# A nanobody against an Smr domain-containing protein

The site on this Smr domain-containing protein poses a problem of mixed chemistry. Acidic side chains and lysines stud a helical surface, while the neighbouring strands offer leucines and backbone polar groups. A binder must pay for stripping water from the charged groups while fitting the nonpolar ground between them. All structures and binding effects described here come from computation rather than measurement.

Target sequence: MSRRSLKLDLHPIYNKGDKINEALYGAFDDAEQKKAKELEIICGKGTGQLKKRVLRFLNQKDIRQRYHRVKKDPKNFGRVFVYFKWK

Starting nanobody: QVQLQESGGGLVQAGGSLRLSCAASGTKYRFFNMGWYRQAPGKERELVASITIDRSTNYADSVKGRFTISRDNAKNTVYLQMNSLKPEDTAVYYCAVAHLTATASDDGFAYWGQGTQVTVSS

Predicted structure:
């Protein structure tokens, strides 16, 4: 049984807020289209601010309805994992 | 809902040219990755060319120097200019797009067109 996992690397655009939001929305749209099980979001070095922005995005009402759960990587604080249950 | 509309296919003699177009609609977000694939009867689908939003390109070796991919970001449209066509270029050509600049999945594209036939006669 193959599993579909998507990866979004925000590191190259870490200081471009409008592009960050566009990338996050697009990643969710792509994940829905491909029925991905997991989306790995990579925040990179200096991750405190970018990770907070990502978590704030994930907490929006319309976004919370689109995923099952979120997991932070305990060994690497620069990654956030989003898990989906598609029907 | 993302919709892809391909056009520009047809029948052409060897040595001729065609220009394929693919317009994407149903989203206000840009596609970071756009491309063209082709599939001949009895063969696997293969990448022909791809282009990023920053216009970085990738081409299959078999089409380098003959095909040119381009995009119009304002129209959310990708093009494939095909010159010096050969009978081996005969295939169904598919437009493909994704919002992600990278993916961990099969071919890196999330949305696919229905395809347009290109037939190159000798």
């Amino acid at each position: 049984m193959s599993r579909r996992s998507l990866k979004l690397d925000l590191h190259p655009i870490y200081n471009k807020g409008d592009k960050i939001n566009e990338a996050l929305y697009g990643a969710f749209d792509d994940a829905e289209q491909k029925k991905a099980k997991e989306l790995e979001i990579i925040c990179g070095k200096g991750t405190g601010q970018l990770k907070k922005r990502v978590l704030r995005f994930l907490n929006q009402k319309d976004i919370r309805q689109r995923y099952h759960r979120v997991k932070k990587d305990p060994k690497n604080f620069g990654r956030v994992f989003v898990y989906f249950k598609w029907k | 809902q993302v919709q892809l509309q391909e056009s520009g296919g047809g029948l052409v003699q060897a040595g001729g040219s065609l220009r394929l177009s693919c317009a994407a609609s149903g989203t206000k977000y840009r596609f970071f990755n756009m491309g063209w694939y082709r599939q001949a009867p009895g063969k696997e689908r293969e990448l022909v060319a791809s282009i990023t939003i920053d216009r970085s390109t990738n081409y299959a070796d078999s089409v380098k120097g003959r095909f040119t991919i381009s995009r119009d970001n304002a129209k959310n449209t990708v093009y494939l200019q095909m010159n010096s066509l050969k009978p081996e270029d005969t295939a169904v050509y598919y437009c493909a797009v994704a919002h992600l600049t990278a993916t961990a999945s099969d071919d890196g594209f999330a949305y696919w067109g229905q395809g347009t036939q290109v037939t190159v006669s000798s």

Residues are numbered sequentially along each chain, without an antibody numbering scheme. At the outset, the binder's CDR1 loop meets target Glu22 and Tyr25, and its CDR3 loop spans target Leu6, Leu8 and the helical stretch from Gly26 to Lys34. Each round applies one or two swaps to the incumbent, the best design so far.

## Round 1: Tyr29→His and Arg30→Asp

Both swaps fall in CDR1. Binder Tyr29 rests against target Glu22 and Tyr25. Binder Arg30 forms a salt bridge and a backbone hydrogen bond with Glu22, but also lies near the like-charged target Lys19.

The pair is predicted to leave the binder's hold on the target looser. No reliable binding arrangement emerges. An aspartate may be repelled by Glu22, and histidine offers less packing surface than tyrosine, but the effects cannot be separated. The starting design stays.

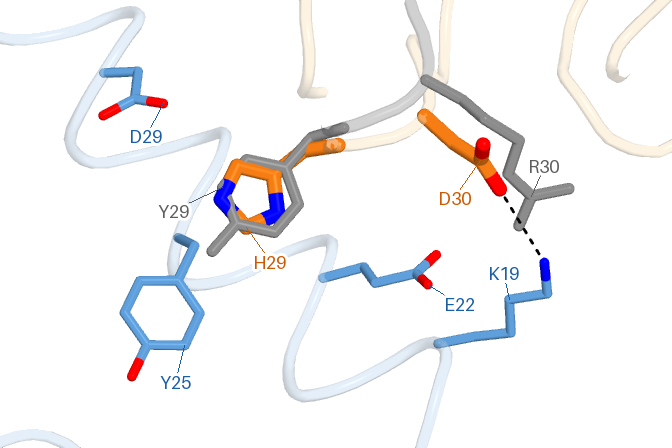
Tyr29→His and Arg30→Asp near target Lys19, Glu22 and Tyr25, with old side chains gray, new ones orange and target residues blue. Here and below, any dashes link polar atoms that lie close in one sampled model; the discussion ignores those that don't recur across predictions.

## Round 2: Leu100→Thr and Phe109→Tyr

In CDR3, Leu100 contacts target Leu6, Leu8, Ala27 and Asp30, with a backbone hydrogen bond to Asp30. Phe109 has a backbone hydrogen bond to target Lys34.

The variant behaves in the model as an improved binder and becomes the incumbent. Thr100 gives up Leu8 but adds a side-chain hydrogen bond to Asp30, while Tyr109 keeps the Lys34 bond. Binder His99 now bonds to the backbone of target Gly26, and binder Thr101 pairs backbone to backbone with target Lys7. A smaller, polar residue at 100 plausibly seats the loop better, though neither swap is tested alone.

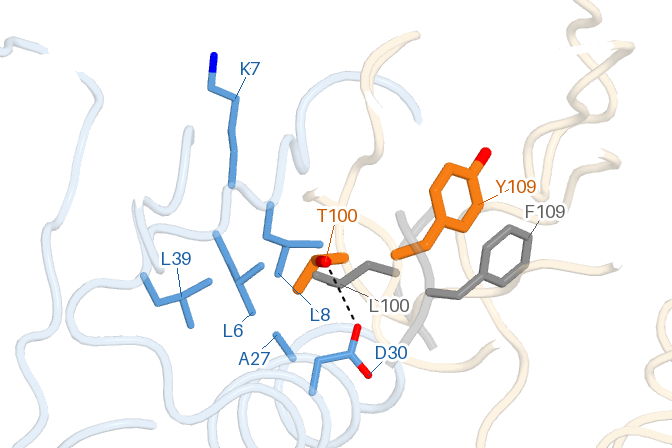
Leu100→Thr and Phe109→Tyr with target Leu6, Leu8, Ala27 and Asp30.

## Round 3: Thr100→Met

Binder Thr100 sits against target Leu6, Ala27 and Asp30, hydrogen bonding to Asp30 through both backbone and side chain.

Our model suggests that the swap hinders recognition. Methionine reaches target Leu8 but has no hydroxyl for Asp30. Binder Thr103 gains contact with target Lys7, while Thr101 loses its backbone pairing there. The longer side chain seems to disturb the loop's fit along the strand, and threonine stays.

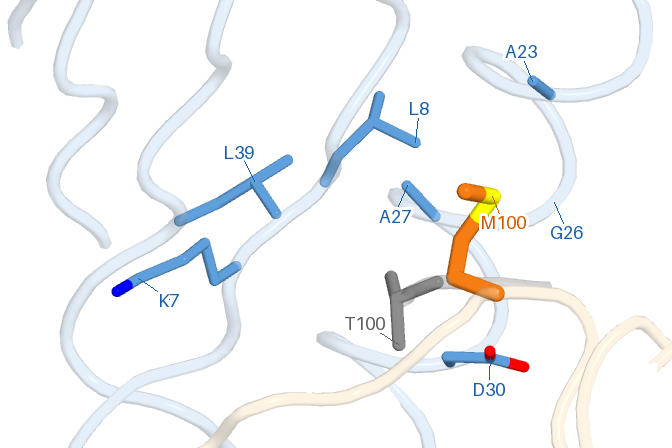
Thr100→Met among target Lys7, Leu8, Ala27 and Asp30.

## Round 4: Asp107→Thr

Asp107, in CDR3, engages target Lys34 through a backbone hydrogen bond.

The substitution is about neutral with respect to predicted affinity. Thr107 makes the same bond, as befits a contact that needs no particular side chain. The incumbent keeps Asp107.

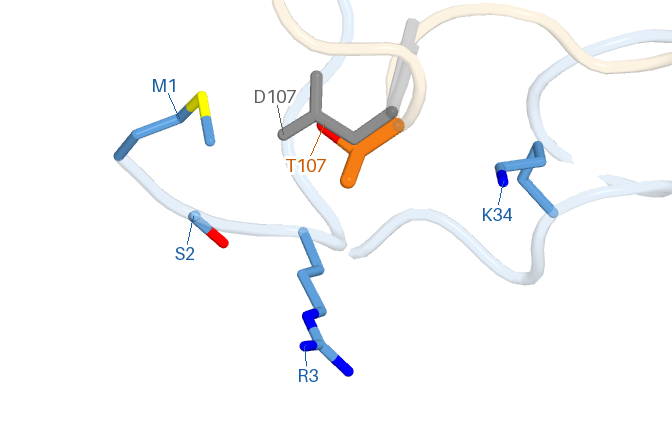
Asp107→Thr near target Ser2, Arg3 and Lys34.

## Round 5: Thr100→Trp and Thr101→Ile

Binder Thr100 bonds to target Asp30. Its neighbour Thr101 pairs with the backbone of target Lys7, touches Leu8 and Asp9, and hydrogen bonds to the Asp9 backbone.

In this variant, predicted recognition is far poorer, and the model finds no dependable placement. Both hydroxyls are gone and much bulk is added, which probably spoils a close polar fit. Either swap could be responsible, and both are dropped.

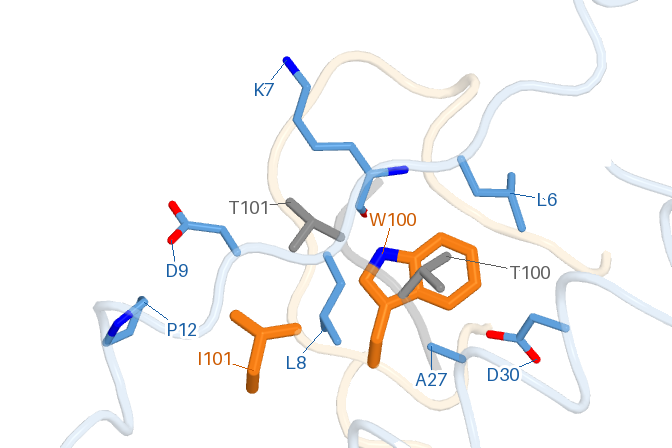
Thr100→Trp and Thr101→Ile beside target Lys7, Leu8, Asp9 and Asp30.

## Round 6: Thr101→Gln and Ala110→Glu

Binder Thr101 lies along the target strand from Lys7 to Asp9. Ala110, later in CDR3, nestles against target Asp30 and Lys34.

These swaps leave the computed hold much looser, with no well-defined complex. Glutamine may be too long to bond as threonine does, and glutamate would bring a negative charge close to Asp30. Neither is kept.

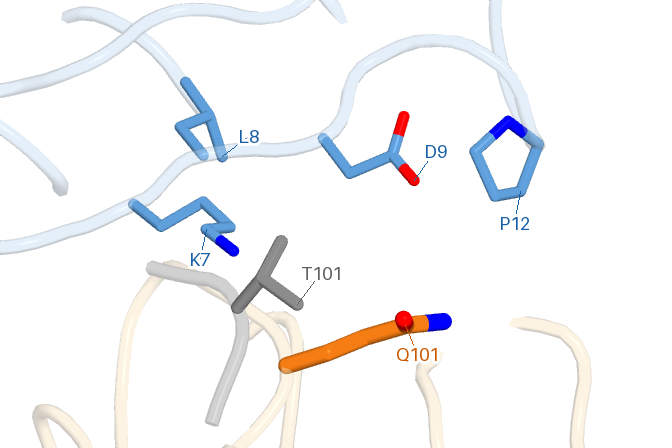
Thr101→Gln, laid onto the earlier design's pose, with target Lys7, Leu8, Asp9 and Pro12.

## Round 7: Tyr111→Glu

At the end of CDR3, the ring of Tyr111 lies against target Gln33.

The variant is modelled as a compromised binder. Glu111 only grazes Gln33. Binder His99 and Thr100 lose their side-chain bonds to target Asp30, and His99 also loses its bond to Gly26. New contacts, from binder Phe32 to target Leu8 and binder Asp107 to target Arg4, do not compensate. The likely cause is an acid replacing a ring beside target Asp29 and Asp30. Tyrosine stays.

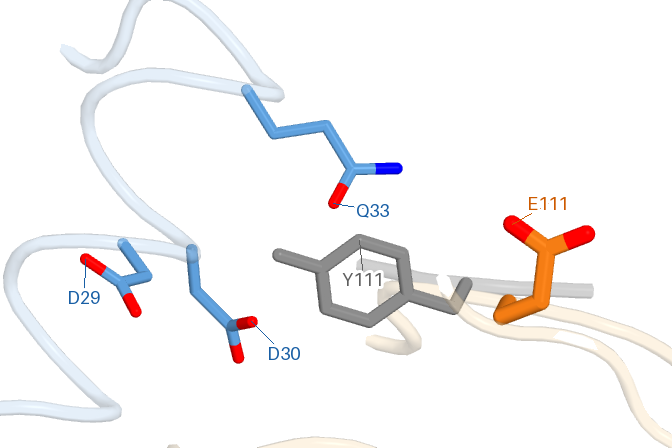
Tyr111→Glu near target Asp29, Asp30 and Gln33.

## Round 8: Thr100→Phe

Binder Thr100 again starts against target Leu6, Ala27 and Asp30.

The model suggests that phenylalanine hinders recognition. The ring finds target Leu8 and Ala23, and the backbone bond to Asp30 survives, but the whole binder shifts. Binder Arg30 no longer packs against target Glu22, and binder Asp107 releases Lys34. As with methionine, extra nonpolar bulk appears a poor trade for the hydroxyl, so the incumbent stands.

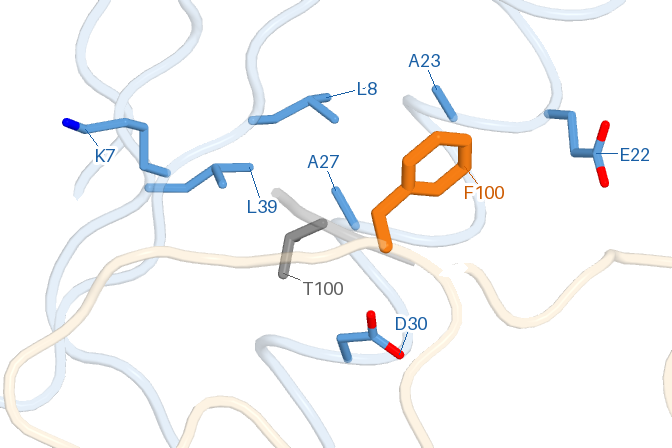
Thr100→Phe with target Leu8, Ala23, Ala27 and Asp30.

## Round 9: Tyr111→Trp

Binder Tyr111 has target Gln33 as its packing partner.

The substitution enhances predicted affinity and is carried forward. Trp111 keeps Gln33, extends over target Asp29 and hydrogen bonds to Asp30. An indole provides a broad face and an NH donor without negative charge, which probably explains why it suits this acidic patch where glutamate does not.

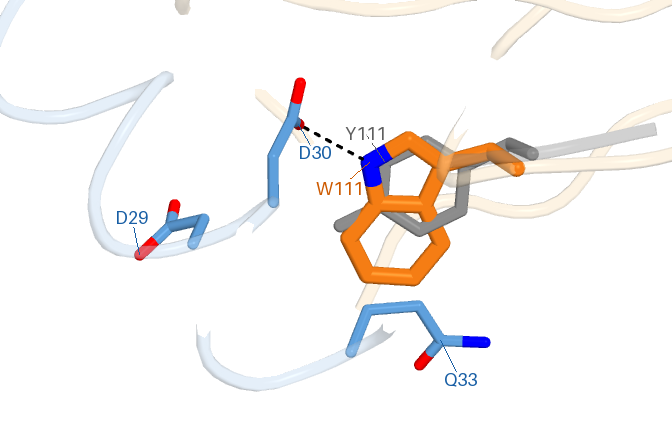
Tyr111→Trp beside target Asp29, Asp30 and Gln33.

## Round 10: Phe31→Ile and Phe32→Leu

In CDR1, Phe31 has no persistent contact with the target, while Phe32 leans on target Pro12.

In the double variant, computed recognition is better, and both swaps enter the incumbent. Ile31 still makes no lasting contact, and Leu32 merely brushes target Leu8. Binder Tyr29 gains contact with target Gly26, while Tyr109 loses its bond to Lys34. The smaller side chains may let CDR1 settle differently, but the contacts do not clearly explain the gain.

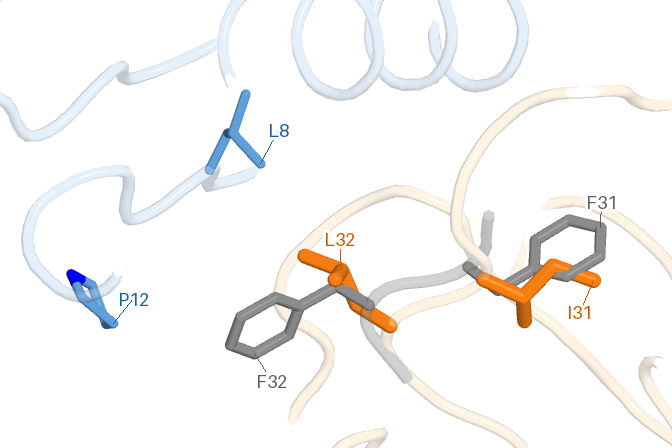
Phe31→Ile and Phe32→Leu with target Leu8 and Pro12.

## Round 11: His99→Asp and Ala110→Val

Binder His99 lies against target Gly26 and Asp30 and hydrogen bonds to both. Ala110 fits against target Asp30, Gln33 and Lys34.

The swaps leave the predicted hold far looser, and no convincing complex forms. Aspartate would replace a hydrogen-bond donor with a charge that repels Asp30, and branched valine may crowd the helix. Their shares are unknown, and both are discarded.

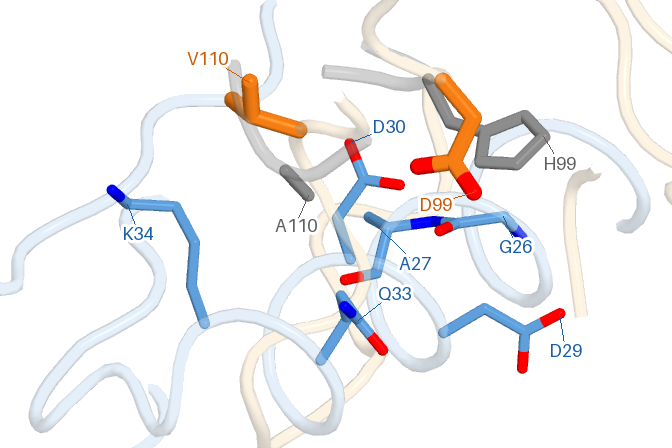
His99→Asp and Ala110→Val, laid onto the earlier design's pose, near target Gly26, Asp30, Gln33 and Lys34.

## Round 12: Asn33→Ser

Binder Asn33, in CDR1, makes no sustained contact with the target.

The variant behaves as an improved binder in the computation and becomes the incumbent. Ser33 makes no sustained contact either, so the interface offers no explanation. An indirect effect on loop shape is possible.

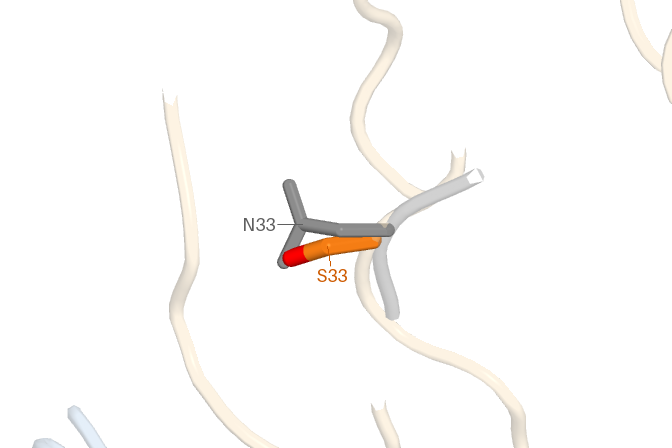
Asn33→Ser, with no target residue close enough to be drawn.

## Round 13: Thr100→Lys and Tyr109→Ala

Binder Thr100 is bonded to target Asp30, whereas Tyr109 now only skims target Lys34.

Our model suggests that the pair severely hinders recognition, and it yields no trustworthy arrangement. Lysine could in principle pair with Asp30, but its length may be unwelcome, as that of methionine seems to be. Removing the tyrosine ring could also unsettle the loop. The incumbent is unchanged.

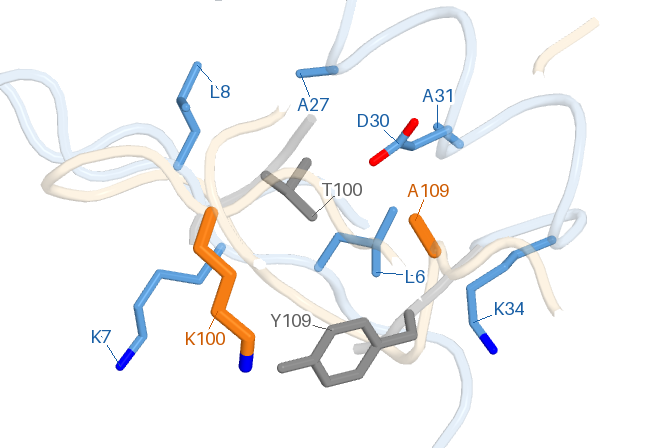
Thr100→Lys and Tyr109→Ala, laid onto the earlier design's pose, with target Leu6, Ala27, Asp30 and Lys34.

## Round 14: Tyr109→Ser and Ala110→Leu

Binder Tyr109 has only glancing contact with target Lys34, while Ala110 is tucked against Asp30, Gln33 and Lys34.

The substitutions reduce predicted affinity and are dropped. Ser109 lightly touches target Arg4, Leu6 and Lys34, and Leu110 trades alanine's packing for a backbone bond to Lys34. Binder Gly108 and Trp111 also engage Lys34, and binder Arg30 gains a backbone bond to Glu22. However, His99 loses its bond to target Gly26, and Thr100 its bonds to Asp30. CDR3 seems to gain peripheral contacts at the expense of central ones.

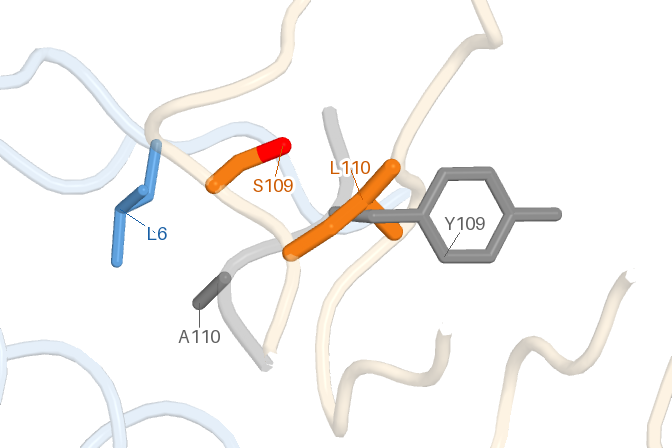
Tyr109→Ser and Ala110→Leu near target Leu6, with the old binder laid onto the new pose.

## Round 15: Arg30→Ile and Trp111→Tyr

In the incumbent, binder Arg30 lies near the like-charged target Lys19, without its original salt bridge. Trp111 contacts target Gln33 and bonds to Asp30.

In this variant, predicted recognition is better, and both swaps are kept. Ile30 lies against target Lys19, Glu22 and Ala23, with a backbone bond to Glu22. Tyr111 retains only Gln33, and binder Thr100 loses touch with target Leu6. Isoleucine plausibly relieves repulsion and covers the nonpolar stems of the charged residues. Tryptophan's earlier advantage points toward position 30 as the source of the gain, but no variant isolates it.

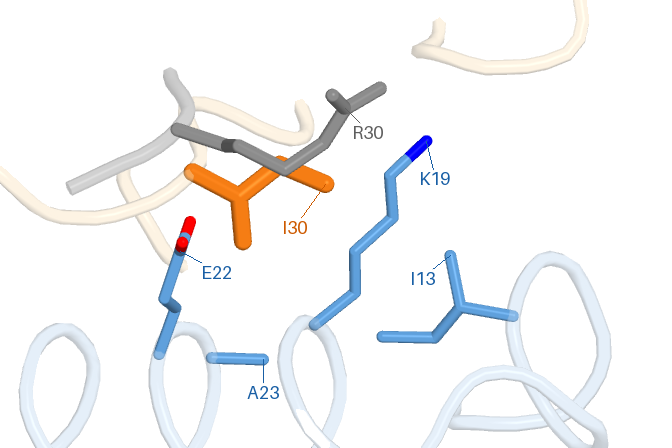
Arg30→Ile among target Ile13, Lys19, Glu22 and Ala23.

## Round 16: Ile30→Ser and Ala110→Pro

Binder Ile30 covers target Lys19, Glu22 and Ala23, and Ala110 meets target Asp30, Gln33 and Lys34.

The pair leaves the modelled hold looser, and neither swap is retained. Ser30 hydrogen bonds to Glu22 but forfeits the packing, while Pro110 keeps alanine's partners. The lost nonpolar surface is a likely cost, though proline could also strain the loop.

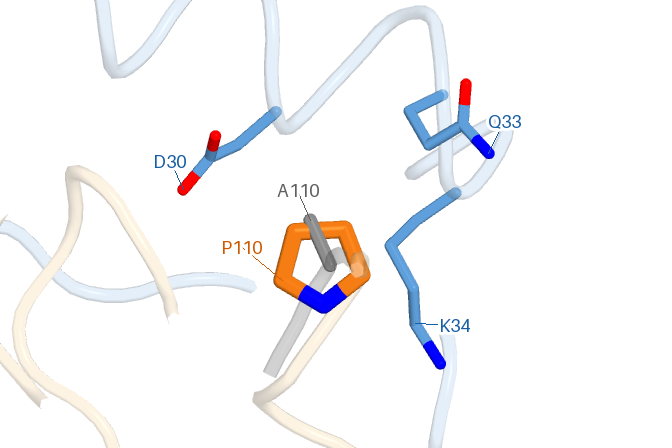
Ala110→Pro against target Asp30, Gln33 and Lys34.

## The resulting design

The best design comes from round 15. It carries Arg30→Ile, Phe31→Ile, Phe32→Leu, Asn33→Ser, Leu100→Thr and Phe109→Tyr. It is predicted to bind far better than the start, with a confidently modelled interface.

Final sequence: QVQLQESGGGLVQAGGSLRLSCAASGTKYIILSMGWYRQAPGKERELVASITIDRSTNYADSVKGRFTISRDNAKNTVYLQMNSLKPEDTAVYYCAVAHTTATASDDGYAYWGQGTQVTVSS

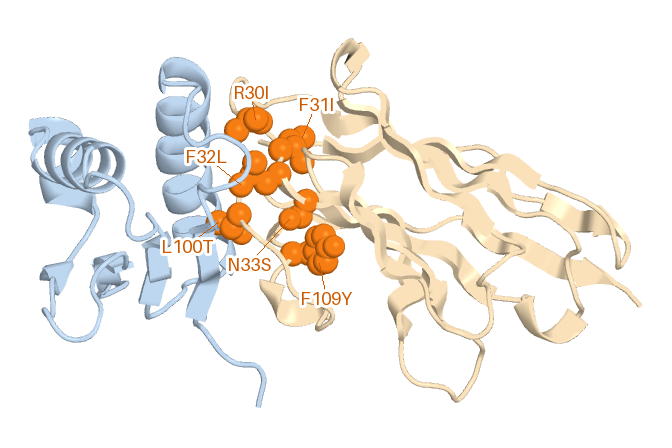
The whole final complex, with the target pale blue, the binder pale orange and side chains that differ from the start as orange spheres.

## What this target wants

The predictions favor an interface centred on target Asp30 and the strand from Lys7 to Asp9. Binder His99 and Thr100 supply hydrogen-bond donors to Asp30, and Thr101 bonds to the strand's backbone. Position 100 does best small and hydroxyl-bearing. Alanine remains the choice at 110, although its larger replacements are only tested alongside other swaps. Position 111 suits an aromatic ring, tyrosine or tryptophan, against target Gln33, while 107 reaches Lys34 through its backbone and accepts aspartate or threonine.

In CDR1, the predictions favor Tyr29 against target Glu22, Tyr25 and Gly26, and nonpolar Ile30 across Lys19, Glu22 and Ala23. Smaller residues at binder positions 31 to 33 accompany gains despite little direct contact, and Asp54 in CDR2 rests on target Pro12.

The computed outcomes argue against bulk at binder position 100, an acid at 111 and, less directly, acids at 30, 99 and 110, all of which face target carboxylates. New contacts at the rim do not appear to repay the loss of hydrogen bonds to target Asp30.